Biochemist: The target is a CGNR zinc finger domain-containing protein from Actinomycetes: MSDIELGKSWTLADPQLAVALLSTLRLRDGELVDELADRDSVTRWLDEVLADRRRGAVARRDLVALRELLRNLLTEVVDGVALSPAVIATVNEVAARAPVTLVARVMRDGEVEVQATSKSTASDSVLAQLARSALSLLAAPDRDQLGLCRAPGCILFFLKHHPKQQWCSPGCGNRARVARHHSRHSRS

The starting nanobody, numbered sequentially, is: QVQLVESGGGLVQAGGSLRLSCAASGRTVDGAPMGWFRQAPGKEREFVAVVGYFGGYTDYAHSVKGRFTISRDNAKNTVYLQMNSLKPEDTAVYYCAVNVYNYGRRKQTYWGQGTQVTVSS

The two are predicted to dock like this:
């Protein structure tokens, strides 16, 4: 074996991060509600999602721009259509902005710690981690776990708990079933 | 919902330069690649250049590569096309464009109204 693994164990990010970012925009009563509404909301969200990872100030505009870029990409993935080369290239560029290196440090007690570090800005590090999360969803098998809920009033992505899951939640499944029942009983 | 306004067109002699601008407004251009297209009389609209939101990705039609440079300023929501070494065959109406997704619905292309570039011999 000439290569040490290609795939998840050393190179891929947590796919849940991209899904979490996409979940910050929701439909409520036909209107878009954005959890990333202002600087304080962005800070709160980053603290929840990247608690033990490098984080710092990220411009709201850039985080929202990445969210929508990833929405474009992952919608094409779920729909099984040709992926936009410009979108892929842009996500690749963002992912490459904060390369990670390992640094060893000798602690006061003589123990050695190995830490991942980056010379990039905190903003670029946050954006790169999120972009890598989305890239981990582009190829099988992880691609097959990605779903897009199309229940009435929903735009959420989710990671499937089983292969046939169609809805992000039981509530969305019920709304979709009720909507089909009313459709079948409507007069033309 | 997305408005694109081009400016900077005009008449220029062959070998000259122009800089086109496209200012975007509306809620849906964040993150989207933006591009320039052109249409000469009697011809189909053709791709000219595209730039990614985060600045590192660019691509160009073969006929303009090396002469045209696309860039964007996200603080101003504006994309630029620097056109150098202009030739009469560059004469066209230049259009700014962006593709955006409408939140689980089909992708939609928005076009500006266009700006005329005329290159005289």
């Amino acid at each position: 074996m000439s290569d040490i693994e290609l795939g998840k164990s050393w190179t891929l990010a947590d796919p849940q991060l991209a899904v979490a970012l996409l979940s910050t925009l929701r439909l409520r009563d036909g209107e878009l509600v954005d959890e990333l509404a202002d600087r304080d909301s962005v800070t709160r969200w980053l603290d929840e999602v990247l608690a033990d990872r490098r984080r710092g100030a990220v411009a709201r505009r850039d985080l929202v721009a990445l969210r929508e870029l990833l929405r474009n990409l992952l919608t094409e993935v779920v729909d099984g259509v040709a992926l936009s080369p410009a979108v892929i290239a842009t996500v690749n560029e963002v992912a490459a902005r904060a390369p990670v290196t390992l640094v060893a440090r000798v602690m006061r007690d003589g123990e050695v710690e190995v830490q991942a570090t980056s010379k990039s800005t905190a903003s670029d590090s946050v954006l790169a981690q999120l972009a890598r999360s989305a890239l981990s969803l582009l190829a099988a098998p992880d691609r097959d776990q990605l779903g897009l809920c199309r229940a009435p009033g929903c735009i959420l992505f989710f990671l499937k708990h089983h292969p046939k899951q169609q809805w992000c939640s039981p509530g969305c499944g019920n709304r979709a079933r009720v909507a089909r029942h009313h459709s079948r009983h409507s007069r033309s | 919902q997305v408005q694109l306004v081009e400016s900077g067109g005009g008449l220029v002699q062959a070998g000259g330069s122009l800089r086109l601008s496209c200012a975007a407004s509306g809620r849906t251009v964040d993150g989207a690649p933006m591009g320039w297209f052109r249409q000469a009389p009697g011809k189909e609209r053709e791709f000219v250049a595209v730039v990614g939101y985060f600045g590192g990705y660019t691509d160009y039609a073969h006929s303009v590569k090396g002469r045209f440079t696309i860039s964007r300023d996200n603080a101003k929501n504006t994309v630029y096309l620097q056109m150098n070494s202009l030739k009469p065959e560059d004469t066209a109406v230049y259009y700014c464009a962006v593709n955006v997704y409408n939140y689980g619905r089909r992708k939609q292309t928005y076009w500006g109204q266009g700006t005329q570039v005329t290159v005289s011999s």

Structural biologist: Every structure and binding outcome here is computed rather than measured.

Biochemist: Arg27His + Gly31Arg in the binder's CDR1: keep or toss?

Structural biologist: Toss; predicted binding worsens greatly. Arg27 only grazes the target's Leu32, and Gly31 its Ala65 and Leu69. The mutant has no reliable docking pose, perhaps because arginine cannot fit where glycine sits.

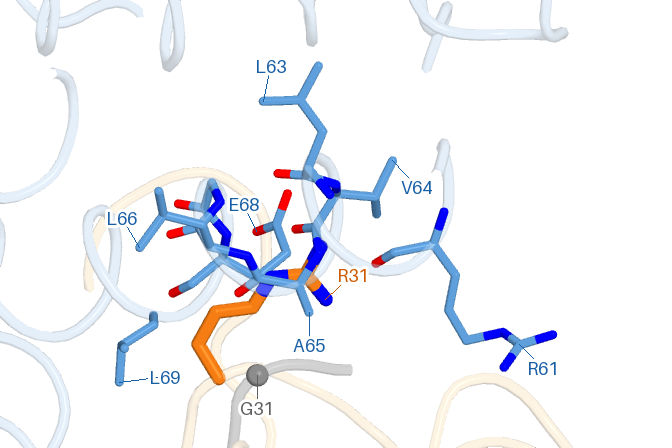
Gly31Arg overlaid on the parent's pose near target Ala65 and Leu69, with the old residue gray, the new orange and the target blue. The close-ups each come from a single predicted structure, whose polar contacts are dashed; a bond that most other predictions lack is treated as absent in the text.

Biochemist: How would you categorise Asp30Ser + Gly55Phe?

Structural biologist: Affinity-reducing, by prediction. In the parent, CDR1's Asp30 rests against target Ala65, and CDR2's Gly55 brushes target Glu93. The mutant cannot be placed confidently, so either mutation could be responsible.

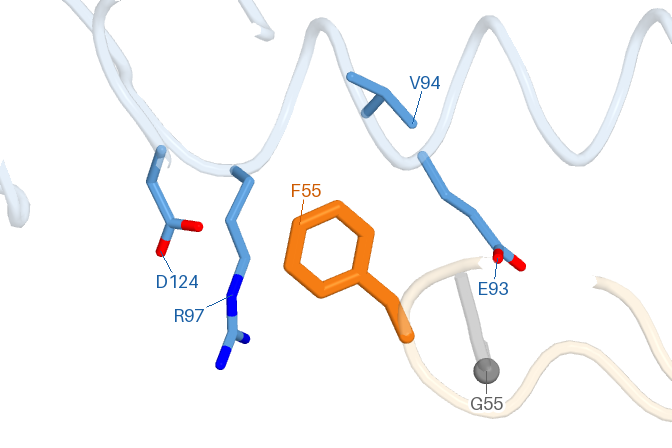
Gly55Phe beside target Glu93, Val94 and Arg97.

Biochemist: Tighter or looser after Phe54Trp + Thr109Ile?

Structural biologist: Much tighter in the model, making this the new parent. In CDR2, Trp54 keeps phenylalanine's packing against the target's helical Ala65, Leu66, Leu69, Thr90, Val94 and Arg97, and trades a backbone hydrogen bond to Arg97 for a hydrogen bond to Asp62. Indole plausibly suits this greasy patch with an acidic rim. Position 109 in CDR3 makes no steady contact either way. Elsewhere, binder Tyr53 gains a hydrogen bond to target Arg61, while binder Tyr101 lets go of target Asn72 and Glu76.

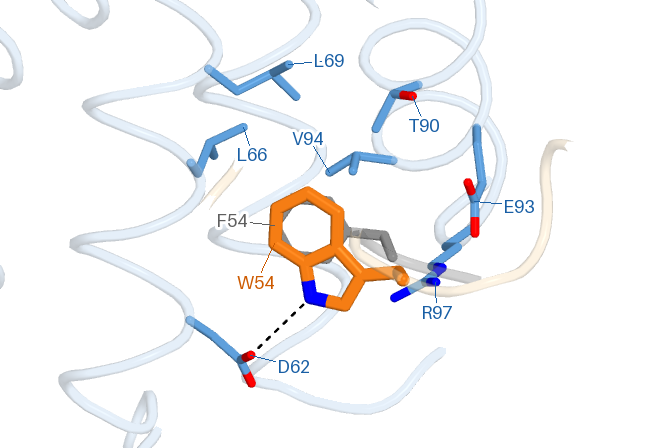
Phe54Trp among target Asp62, Leu66, Leu69 and Val94.

Biochemist: Do we keep Tyr53Phe + Thr58Lys, both in CDR2?

Structural biologist: Keep; predicted binding improves, and this becomes the parent. Phe53 still lies against target Ala65 but lacks the hydroxyl that bonded to Arg61. Neither residue at 58 holds a contact, so the contacts don't explain the gain.

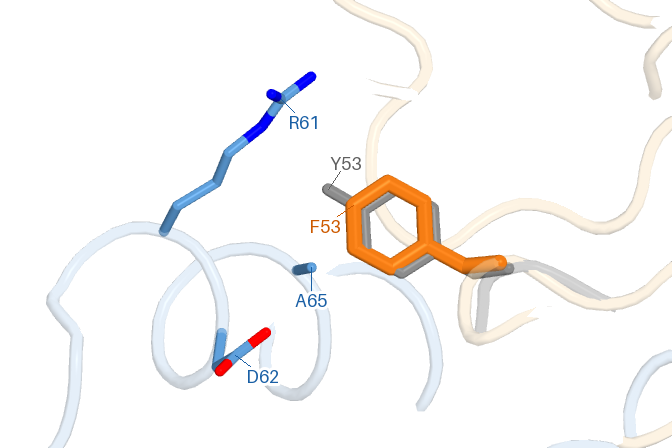
Tyr53Phe near target Arg61, Asp62 and Ala65.

Biochemist: Which category fits Trp54Asn + Lys107Leu?

Structural biologist: Strongly affinity-reducing, as computed, with no trustworthy pose. Asparagine is probably too small and polar for tryptophan's patch, and leucine cannot form the salt bridge from CDR3's Lys107 to target Glu76. Either loss could matter.

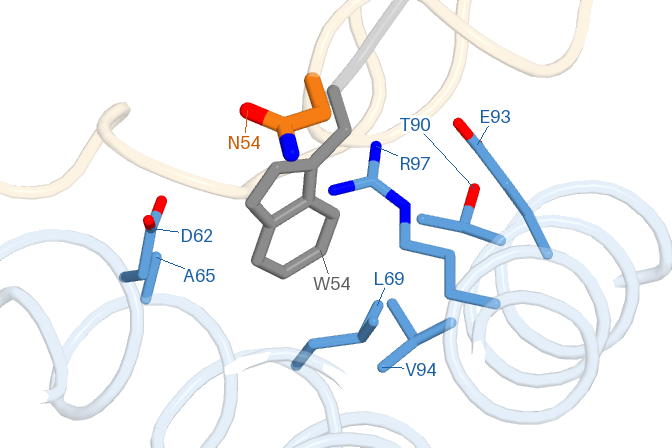
Trp54Asn overlaid on the parent's pose near target Asp62, Leu69 and Val94.

Biochemist: Does Gly104Asp + Gln108Tyr in CDR3 tighten or loosen binding?

Structural biologist: It is predicted to tighten it, so both go into the parent. Gly104 grazed target Arg150, and neither Gln108 nor the new residues contact the target steadily. However, binder Arg105 now forms a salt bridge with target Asp79 and packs against Leu148, despite nearing the like-charged Arg150. The benefit may come indirectly, through loop shape.

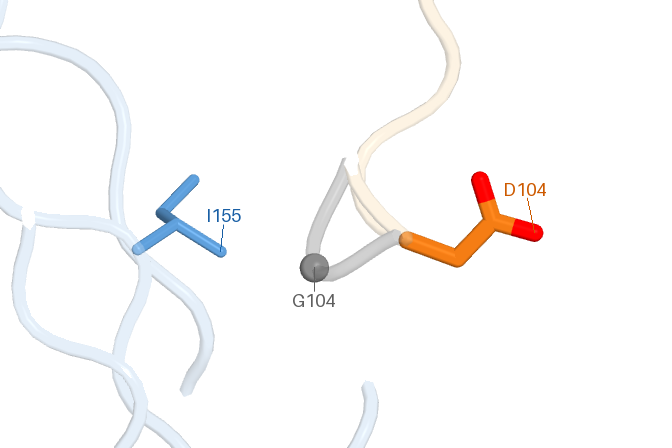
Gly104Asp near target Ile155.

Biochemist: Gly31Trp + Pro33Glu in CDR1: keep or toss?

Structural biologist: Toss; modelled binding is far worse, and no convincing pose emerges. Tryptophan may crowd the target's Ala65, Leu69 and Thr90, while glutamate brings charge to where proline meets its nonpolar Ala86 and Val87.

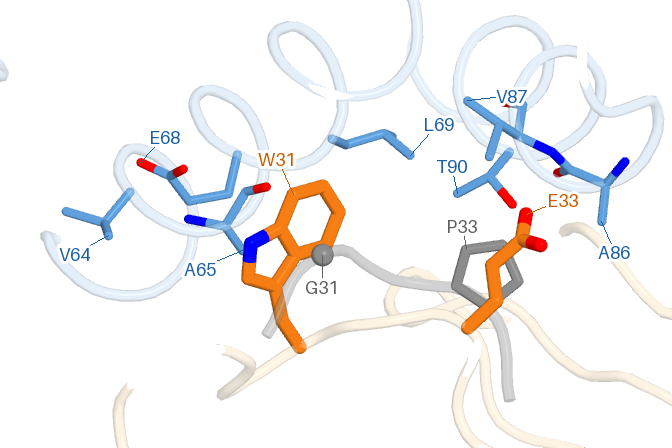
Gly31Trp + Pro33Glu overlaid on the parent's pose near target Ala65, Leu69, Ala86 and Val87.

Biochemist: How do you classify Trp54Phe + Asp104Glu?

Structural biologist: Affinity-reducing in the prediction. Phenylalanine regains the backbone bond to target Arg97, but loses the hydrogen bond to Asp62 and the packing against Thr90 and Arg97. Neither acid at 104 makes steady contact. That supports tryptophan at 54, though neither comparison changes it alone.

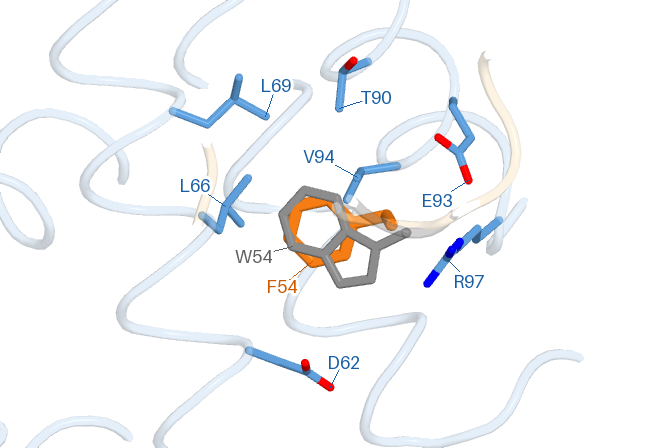
Trp54Phe among target Asp62, Thr90 and Arg97.

Biochemist: Tighter or looser with Pro33His + Tyr101Trp?

Structural biologist: Looser, as modelled. His33 retains proline's contacts and adds hydrogen bonds to target Thr90 and the Ala86 backbone. In CDR3, Tyr101 lies across target Asn72, Thr75 and Glu76 in this parent, whereas tryptophan reaches only Thr75. That loss, or losing proline's rigidity, may outweigh the new bonds.

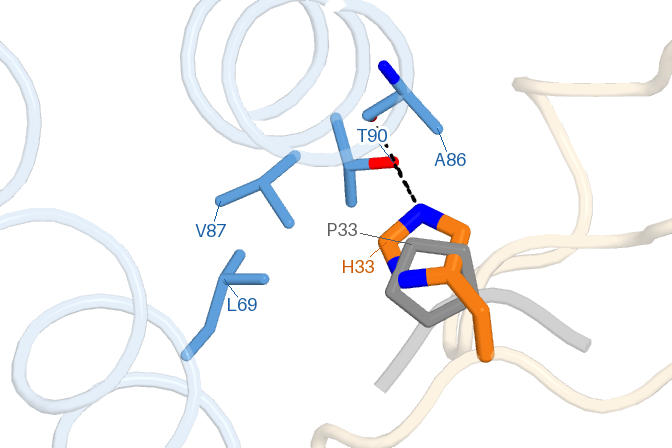
Pro33His beside target Ala86, Val87 and Thr90.

Biochemist: Is Tyr57Pro + Arg105Asn worth keeping?

Structural biologist: No; predicted binding worsens. In CDR2, Pro57 packs against target Ala89 and Glu93 but loses tyrosine's contact with Ala86. The backbone bonds from positions 56 and 57 to Glu93 both vanish, consistent with proline lacking an amide hydrogen. Asn105 loses all of arginine's steady contacts, and binder Tyr103 leaves target Leu25 and Leu32.

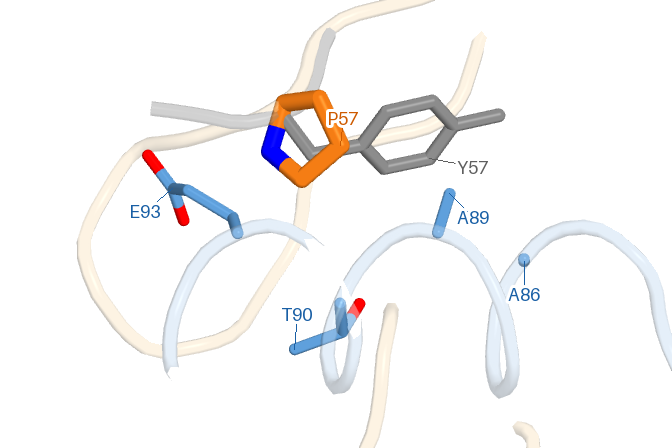
Tyr57Pro near target Ala86, Ala89 and Glu93.

Biochemist: What category for Trp54Pro + Gly56Arg in CDR2?

Structural biologist: Severely affinity-reducing, by prediction, without a dependable pose. Proline removes the large ring covering the hydrophobic patch, and arginine may distort the backbone through which Gly56 bonds to target Glu93.

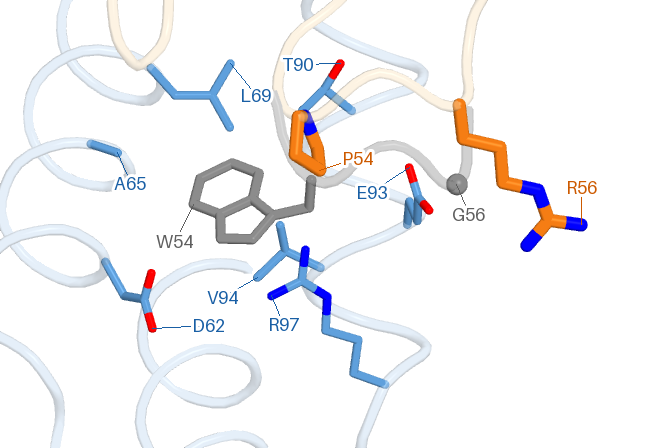
Trp54Pro + Gly56Arg near target Leu69, Glu93 and Val94.

Biochemist: Tighter or looser after Asp30Tyr + Tyr103Gly?

Structural biologist: Much looser, computationally. Tyr30 still touches target Ala65 but forfeits the salt bridge Asp30 now makes with Arg61. In CDR3, Gly103 gives up tyrosine's packing against target Leu25, Leu32, Arg71 and Ile155, and its hydrogen bond to Glu68. Binder Arg105 also exchanges target Asp79 for backbone bonds to Cys149 and Cys154. Both loops appear to lose an anchor.

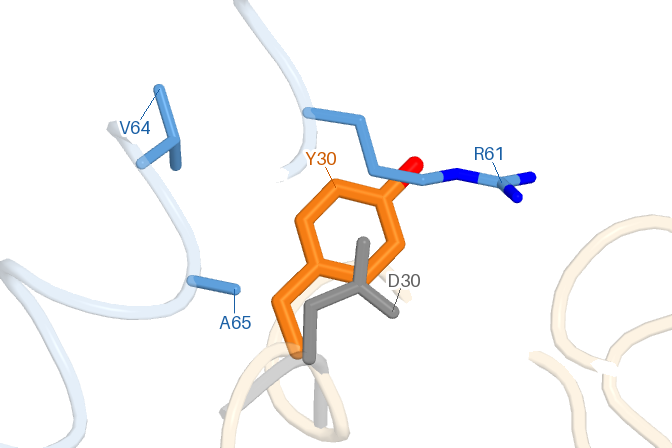
Asp30Tyr beside target Arg61, Val64 and Ala65.

Biochemist: Keep or toss Gly31Thr + Tyr57Asn?

Structural biologist: Toss; expected binding drops sharply, and the pose is uncertain. Even threonine may be too big at 31, and asparagine lacks the ring that covers target Ala86 and Ala89.

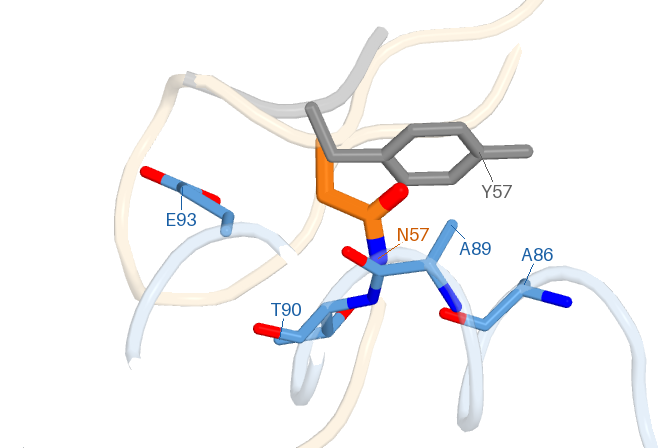
Tyr57Asn overlaid on the parent's pose near target Ala86, Ala89 and Glu93.

Biochemist: How would you label Gly52Ala + Arg105Met?

Structural biologist: Affinity-reducing in the model. CDR2's Ala52 packs against target Thr90, which glycine only skims, but binder Trp54 loses target Leu69 and binder Tyr57 its bond to Glu93, so the methyl may nudge the loop. Met105 contacts target Leu148 and Ile155 but cannot pair with Asp79.

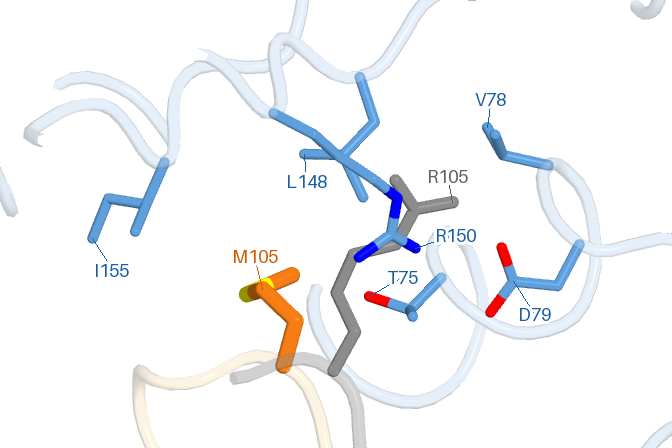
Arg105Met among target Asp79, Leu148, Arg150 and Ile155.

Biochemist: And is Gly31Gln + Phe53Met tighter or looser?

Structural biologist: Far looser, by prediction, with no credible pose. Flexible methionine may cover target Ala65 less well than a ring. Every replacement of Gly31 fares badly, suggesting little room there, though each comes with another mutation.

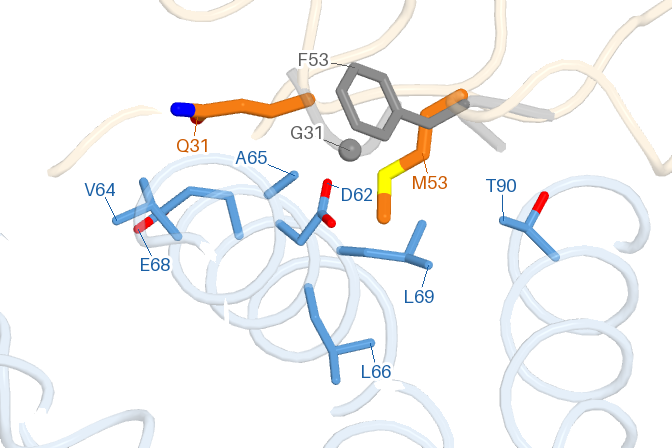
Phe53Met + Gly31Gln overlaid on the parent's pose near target Asp62, Ala65 and Leu69.

Biochemist: Which design is best overall?

Structural biologist: The one carrying Tyr53Phe + Phe54Trp + Thr58Lys + Gly104Asp + Gln108Tyr + Thr109Ile. It has a confidently modelled interface and is predicted to bind far better than the start.

Its sequence is: QVQLVESGGGLVQAGGSLRLSCAASGRTVDGAPMGWFRQAPGKEREFVAVVGFWGGYKDYAHSVKGRFTISRDNAKNTVYLQMNSLKPEDTAVYYCAVNVYNYDRRKYIYWGQGTQVTVSS

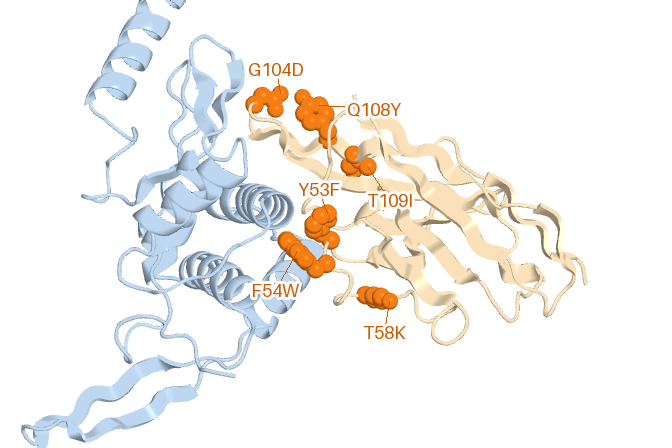
The final complex, with the target pale blue, the binder pale orange and changed side chains as orange spheres.

Biochemist: So what does this target want from a binder?

Structural biologist: The predictions favor aromatic anchors: binder Trp54 on the target's Leu66, Leu69 and Val94 patch, bonding to Asp62, and binder Tyr103 against its Leu25, Leu32 and Ile155. The binder's Phe53, Tyr57, Tyr101 and compact Pro33 extend the packing along the helices.

Around these, they favor complementary charges, pairing binder Asp30, Arg105 and Lys107 with target Arg61, Asp79 and Glu76, respectively. Framework Asn74 and Asn77 also bond to target Arg61, and the binder's backbone at 56 and 57 holds target Glu93.

They disfavor shrinking the anchors, removing those charges, putting proline at 54 or 57, and enlarging the binder's glycines at 31, 52, 55 or 56. Since all the mutations come in pairs, each single-position preference remains an inference.